# A nanobody against a LexA-type protein from Bacillus infantis

A lone phenylalanine sits in a loop at this binding site, with charged helices and the tail of the chain nearby. It belongs to the target, a LexA repressor DNA-binding domain-containing protein from Bacillus infantis. Every structure and binding outcome described here is computed rather than measured.

The target sequence is: MDYYYDEDRKTREEQVEEKEQAVLDAIEKLTERMSYSPSVGEITSACQSIKSKSTTHAYLKRLQRKGFIDWEPHSMRTIKIIKSSSAD

The starting nanobody is: QVQLQESGGGLVQPGGSLRLSCAASGSISSILEMGWYRQTPGNQRELVATIYISGAIDYADSLKGRFTISRENAENTVYLQMNSLKPEDTAIYYCKYYGYTRDEKRGPYWGQGTQVTVSS

Predicted starting complex, target first:
Amino acid sequence: MDYYYDEDRKTREEQVEEKEQAVLDAIEKLTERMSYSPSVGEITSACQSIKSKSTTHAYLKRLQRKGFIDWEPHSMRTIKIIKSSSAD
Amino acid sequence: QVQLQESGGGLVQPGGSLRLSCAASGSISSILEMGWYRQTPGNQRELVATIYISGAIDYADSLKGRFTISRENAENTVYLQMNSLKPEDTAIYYCKYYGYTRDEKRGPYWGQGTQVTVSS
């Protein structure tokens, strides 16, 4: 991911964290509103700071690695937030 | 609602070791991440090490294996073992908790910080 300089702006790591949080927030809000899992496109439209589905996809993979969500990347509407996973 | 109890900071000579601990308590529902950041005057807070709920761990590249983060199972506690300390490691170290509370709010909580000073 390319790094942008901005004197008043956050580091690259802070920018990544903010976009991860925006994606997670979008998943929560969309799922609650629709009562089913949002598509990658719907998440992208809900995140003003993310302009492409491929970027959204990259953040979903980051969230999955962390265990914050689970999903099947090649299947629509499979994104699931992991809130109360039992200790397995 | 989430309280973070940090300990283990202090003054140490170069080459020395310290172990930081941070315990989270309060209305905790699930812990997504716990870890450590550090900050020096005039600089932004930077990642040191963090453990995610999946068990994945991230370290700042500059640490080169000198620091090890670990988690106490079911205790909401993380430790940072800091070995081979250098003067450039001098900073305030902040514990970060990221997770859900019982009322389903999600957000980061930060400790008040513990000073680590590496000086001869």

Residues are numbered sequentially along each chain, without an antibody numbering scheme. Each round mutates the parent, meaning the best nanobody so far, and is judged against it.

## CDR2 and CDR3 against the target's helices

Does I57R push the binder's affinity up or down?

Neither direction, the prediction suggests, so the parent stays. Ile57, in CDR2, hydrogen-bonds to target Arg65 through its backbone, whereas the new arginine only grazes that residue. Elsewhere, binder Tyr98 gains a hydrogen bond to target Gln21. The position seems to depend little on its side chain.

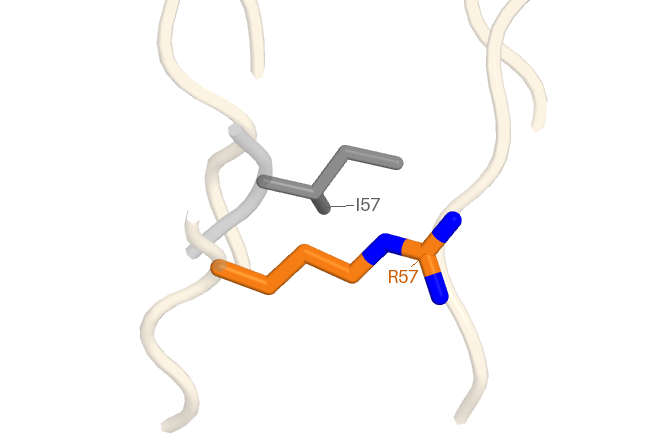
I57R, with no target residue near enough to draw; in all close-ups the old side chain is gray, the new one orange and target residues blue. Throughout, dashed lines are the polar contacts of just the one model drawn; only those that persist from model to model count as bonds in the text.

What would you expect R106N to do to the strength of binding, if anything?

Probably weaken it, according to the model, and the mutation is dropped. Arg106, in CDR3, lies against target Leu24 and forms salt bridges with Asp25 and Glu28 on the same helix. Asparagine, shorter and uncharged, keeps no lasting contact. This acidic patch appears to suit a long, positive side chain.

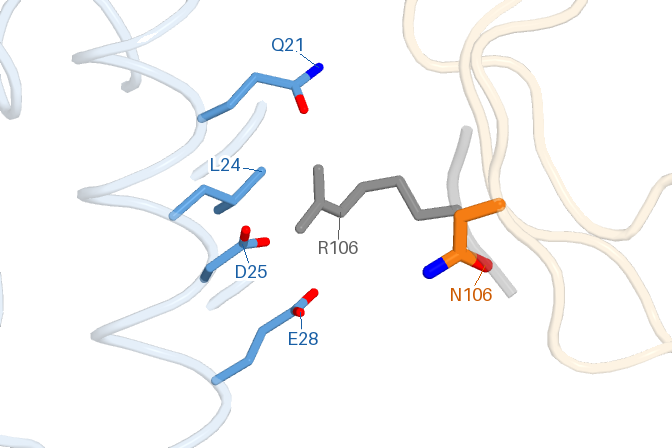
R106N beside target Gln21, Leu24, Asp25 and Glu28.

Is there any binding benefit from S54D?

None: it is a large predicted liability. Ser54, in CDR2, hydrogen-bonds to the backbone of target Arg65 and Lys66, rests against Lys66, and also bonds with it backbone to backbone. With aspartate, the complex cannot be modelled with confidence. An acid might look attractive beside basic residues, but it probably cannot replace a small hydroxyl that donates hydrogen bonds to backbone oxygens. Serine stays.

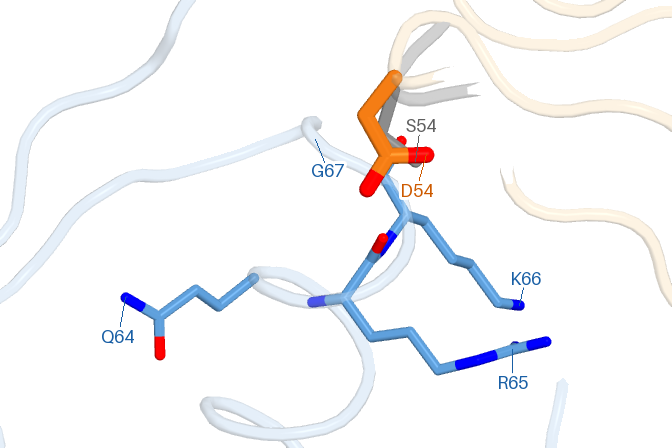
S54D laid onto the parent's pose, with target Gln64, Arg65, Lys66 and Gly67.

Which way does S54D/A56I move affinity?

Far down, in the prediction, and both mutations are discarded. In the parent, Ala56 sits against target Arg65, close to the hydrogen bonds of binder Ser54. The double mutant has no reliable binding pose. Since S54D does the same alone, all this shows about isoleucine is that it offers no rescue.

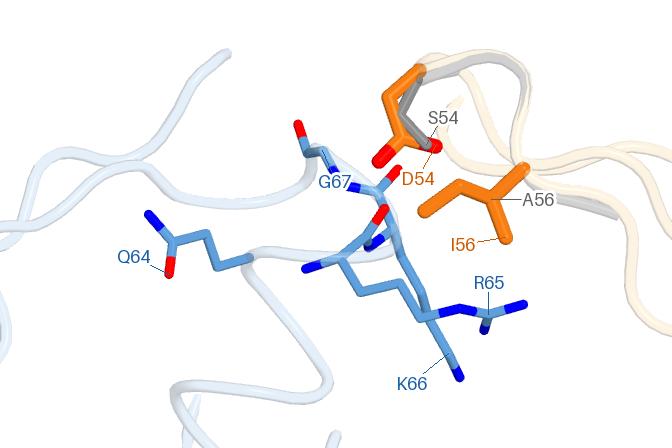
S54D/A56I laid onto the parent's pose, with target Gln64, Arg65, Lys66 and Gly67.

## The target's tail and the surface around Phe68

What should S30L/Y98F do to binding strength?

Probably strengthen it, the model says, and this variant becomes the parent. Ser30, in CDR1, only brushes target Lys83, while leucine lies along the target's tail from Ile82 to Ser85. In CDR3, Phe98 keeps the tyrosine's packing against target Gln21 and Phe68, and binder Arg106 gains a hydrogen bond to Gln21. The added surface at position 30 is a plausible cause, but neither mutation is tested alone.

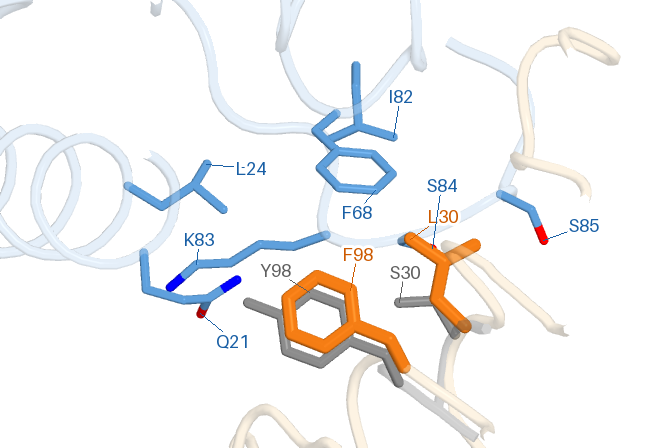
S30L/Y98F with target Gln21, Leu24, Phe68 and Ile82 to Ser85.

Any binding benefit from L30I?

No predicted benefit and no harm, so leucine stays. Isoleucine still covers target Lys83, Ser84 and Ser85 but loses Ile82. Small gains appear elsewhere: binder Ser29 hydrogen-bonds to the backbone of target Lys83, binder Glu33 meets target Phe68, and binder Phe98 reaches target Leu24. Either branched hydrophobic side chain seems to suit the tail.

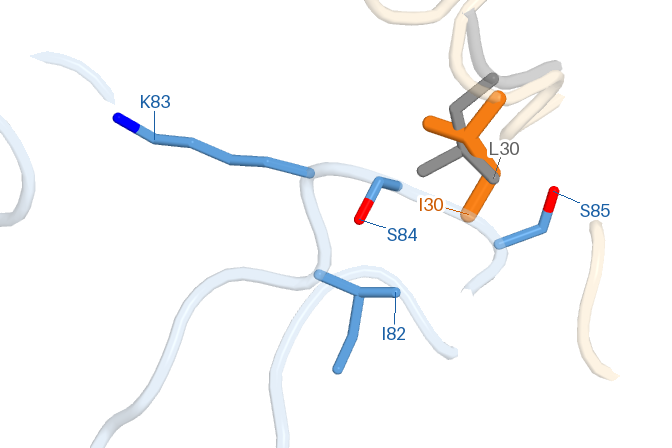
L30I against target Ile82, Lys83, Ser84 and Ser85.

Does F98N raise or lower affinity?

It lowers predicted affinity and is not kept. The ring of Phe98 spans target Gln21 and Phe68, but asparagine makes only glancing contact with Phe68. Binder Arg106 also loses its hydrogen bond to target Gln21. A small polar amide probably leaves unfilled the space that either aromatic ring occupies.

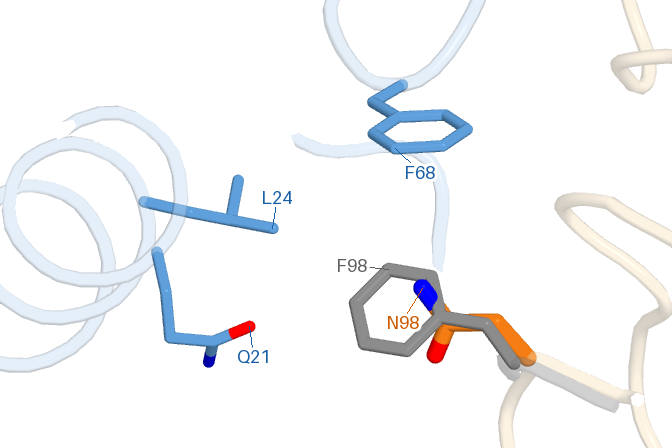
F98N near target Gln21, Leu24 and Phe68.

What would you expect of L32T?

Much weaker binding, as modelled, so the parent stands. Leu32, in CDR1, presses on target Phe68, and with threonine no dependable pose emerges. Threonine is shorter and partly polar, so it probably cannot cover the aromatic ring as leucine does.

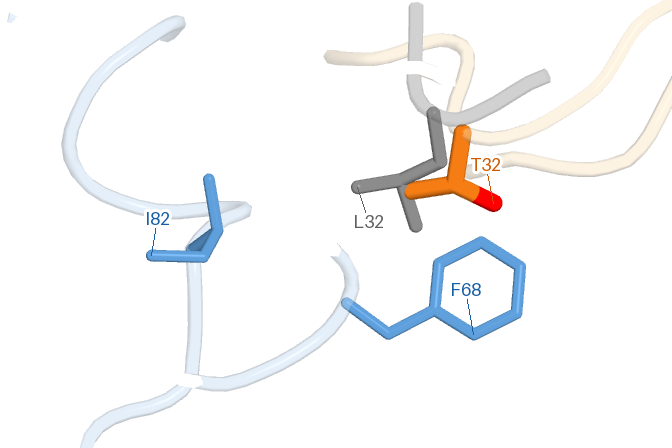
L32T near target Phe68 and Ile82.

## CDR3 and CDR1 along the helix, loop and tail

Does binding gain anything from P108F?

Yes, there is a predicted benefit, and the mutation joins the parent. Pro108, late in CDR3, has no consistent contact with the target, whereas phenylalanine lies against target Glu17 and Gln21. Even these polar residues have carbon stems that a ring can cover, which may explain the gain. It comes despite binder Glu33 now sitting near the like charge of target Glu17.

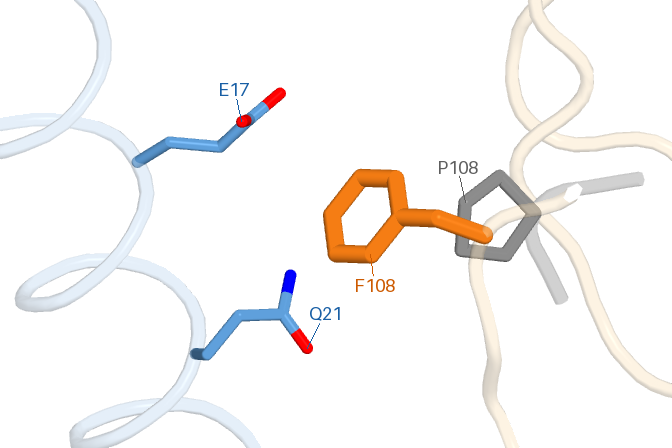
P108F beside target Glu17 and Gln21.

Is affinity higher or lower with L32S?

Far lower in the prediction, and leucine is retained. Serine takes away the hydrocarbon bulk that Leu32 sets against target Phe68, and the model again finds no trustworthy pose. With both small polar replacements behaving alike, this nonpolar contact looks central to seating the nanobody.

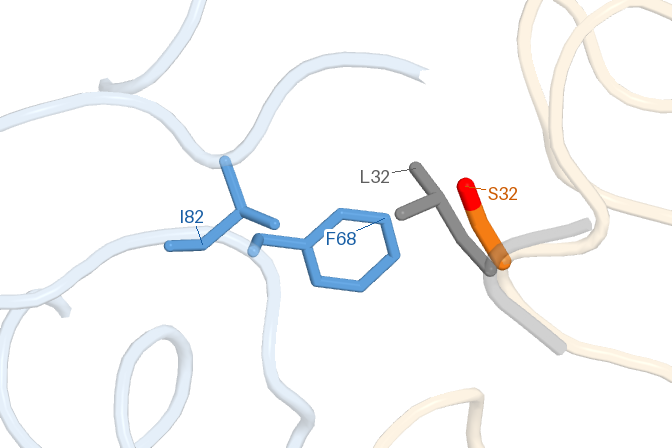
L32S near target Phe68 and Ile82.

What is Y100W likely to do to the strength of binding?

It is predicted to strengthen it, giving a new parent. Tyr100, in CDR3, hydrogen-bonds to target Glu28 and leans on Lys83. Tryptophan gives up Glu28, but packs against target Ile81 as well as Lys83 and hydrogen-bonds to the backbone of Ile82. Its broader ring and NH donor seem a better match for the tail. They apparently outweigh losses elsewhere: binder Ile53 leaves target Phe68, and binder Arg106 no longer bonds to target Gln21.

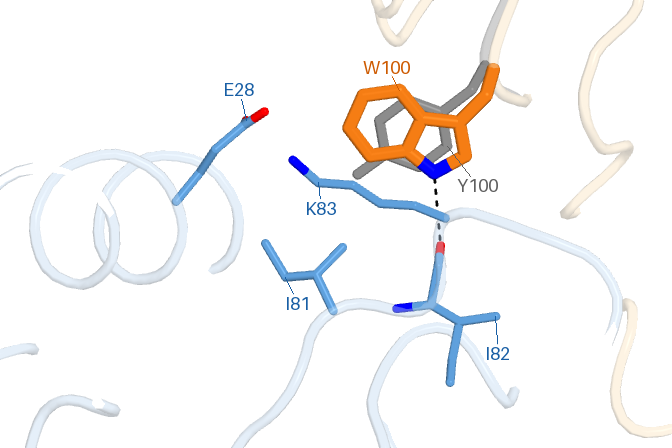
Y100W with target Glu28, Ile81, Ile82 and Lys83.

## The CDR2 loop and the flanks of CDR3

Any benefit to binding from Y52F/I53K?

No benefit and no harm are predicted, and the parent is unchanged. In CDR2, Phe52 rests on target Lys66 and Phe68 just as tyrosine does. Ile53 touches target Gly67, while lysine instead reaches target Ile82 and forms a backbone-to-backbone hydrogen bond with target Lys66. The tyrosine hydroxyl looks dispensable, though the paired mutations could mask each other's effects.

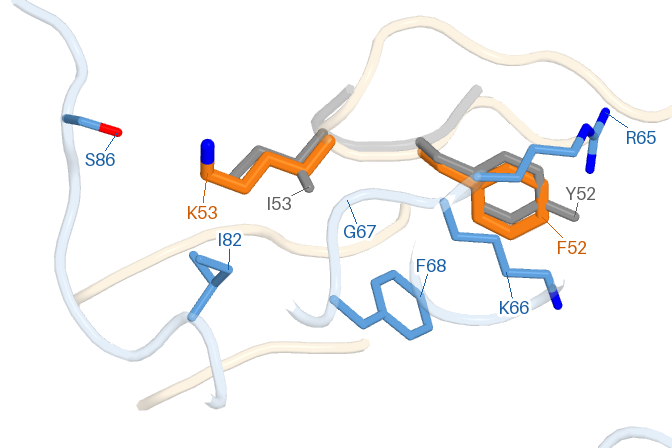
Y52F/I53K with target Arg65, Lys66, Gly67, Phe68 and Ile82.

Does F98D send affinity up or down?

Sharply down, by prediction, so phenylalanine stays. Aspartate loses the ring's packing on target Gln21 and scarcely reaches Phe68. Binder Trp100 slips off target Ile81, and binder Arg106 loses target Leu24 and Asp25. Binder Ile53 and Arg106 regain target Phe68 and Gln21 respectively, but that does not compensate. Placing a charge beside a hydrophobic ring may be why aspartate fares even worse than asparagine.

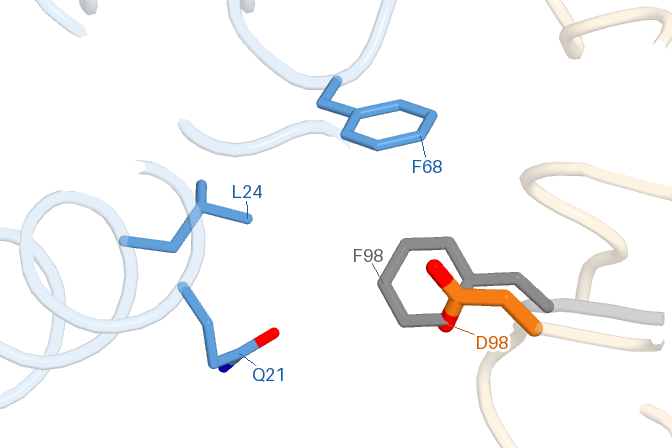
F98D near target Gln21, Leu24 and Phe68.

What effect on binding would you expect from K96Y?

A large predicted weakening, and it is set aside. In the parent, Lys96 at the base of CDR3 forms a salt bridge with target Glu17, while tyrosine makes no stable contact. Binder Phe108 and Glu33 also part from Glu17, and framework Gln44 loses its hydrogen bond to the backbone of target Arg9, although binder Ile53 regains target Phe68. The salt bridge probably anchors this end of the interface.

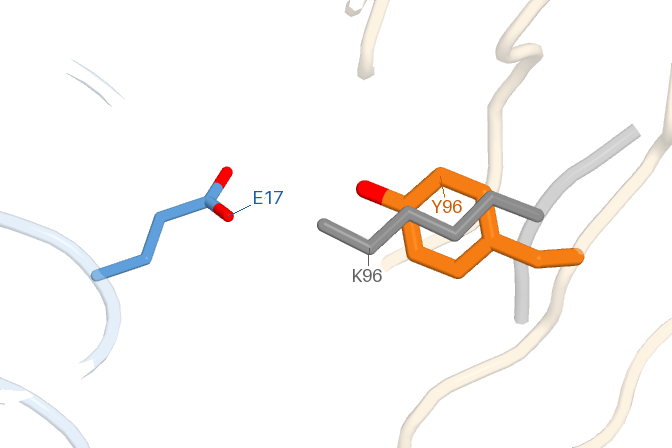
K96Y beside target Glu17.

Is anything gained in binding from Y52H?

Nothing: it is a large liability in the model, and tyrosine stays. Tyr52 packs against target Lys66 and Phe68, but histidine holds no persistent contact and the nanobody adopts a different pose. Since phenylalanine preserves the packing, the likely need is a larger, less polar ring than histidine offers.

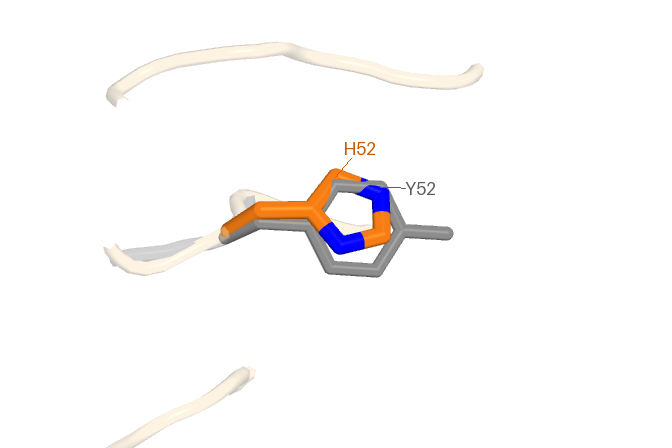
Y52H with the parent laid onto the new pose, where no target residue is near enough to draw.

Which direction does R106S take affinity?

Steeply down, as computed, so arginine remains. Serine hydrogen-bonds to target Gln21 but gives up the packing on Leu24 and the salt bridges with Asp25 and Glu28. Binder Phe108 also loses target Glu17. As with asparagine, a short neutral side chain seems unable to replace arginine's reach and charge.

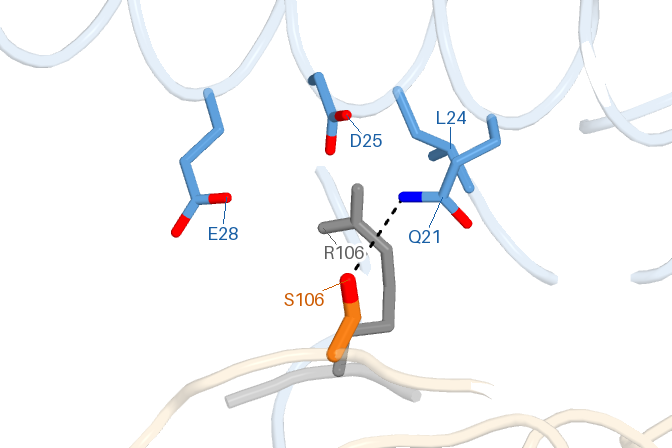
R106S beside target Gln21, Leu24, Asp25 and Glu28.

What would K96H be expected to do to binding?

Probably weaken it, the prediction says, and it is not adopted. Histidine loses the salt bridge from Lys96 to target Glu17 and finds no lasting replacement. Binder Gln44 again lets go of the target's Arg9 backbone. Histidine is mostly uncharged at neutral pH, so this result and the larger loss with tyrosine both point to a need for positive charge.

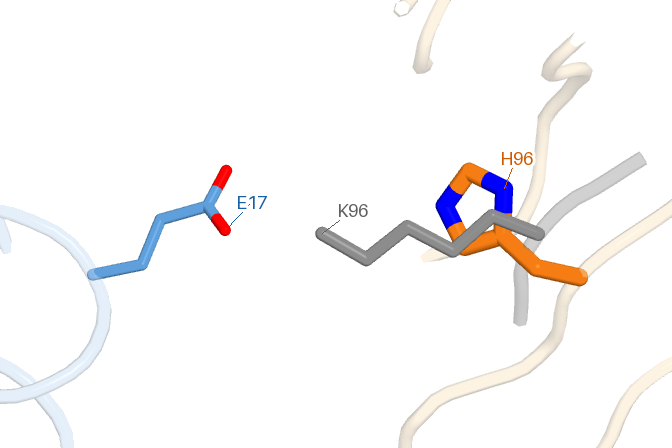
K96H beside target Glu17.

## The whole interface

The best design overall carries S30L/Y98F/Y100W/P108F. Its modelled interface is confident, and it is predicted to bind far better than the starting nanobody.

Its sequence is: QVQLQESGGGLVQPGGSLRLSCAASGSISLILEMGWYRQTPGNQRELVATIYISGAIDYADSLKGRFTISRENAENTVYLQMNSLKPEDTAIYYCKYFGWTRDEKRGFYWGQGTQVTVSS

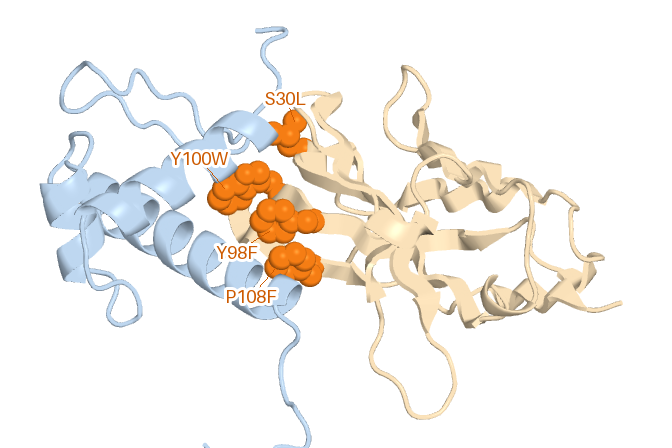
The final complex, with the target pale blue, the binder pale orange and side chains that differ from the start as orange spheres.

What does this target want from a binder?

The predictions favor nonpolar cover for target Phe68, with leucine at binder position 32 and tyrosine or phenylalanine at 52 and 98. They favor a small serine at binder position 54 against the backbone of target Arg65 and Lys66. On the target's acidic helix, they favor long, positive side chains: binder Lys96 for Glu17, and binder Arg106 for Asp25 and Glu28.

Around this core, the models reward added packing. Binder Trp100 and a leucine or isoleucine at 30 suit the target's tail, and binder Phe108 covers target Glu17 and Gln21. Binder positions 53 and 57 appear more forgiving.

The changes to avoid, on these predictions, are small polar residues at binder positions 32 and 98, histidine at 52, aspartate at 54, and loss of the positive charge at 96 or 106.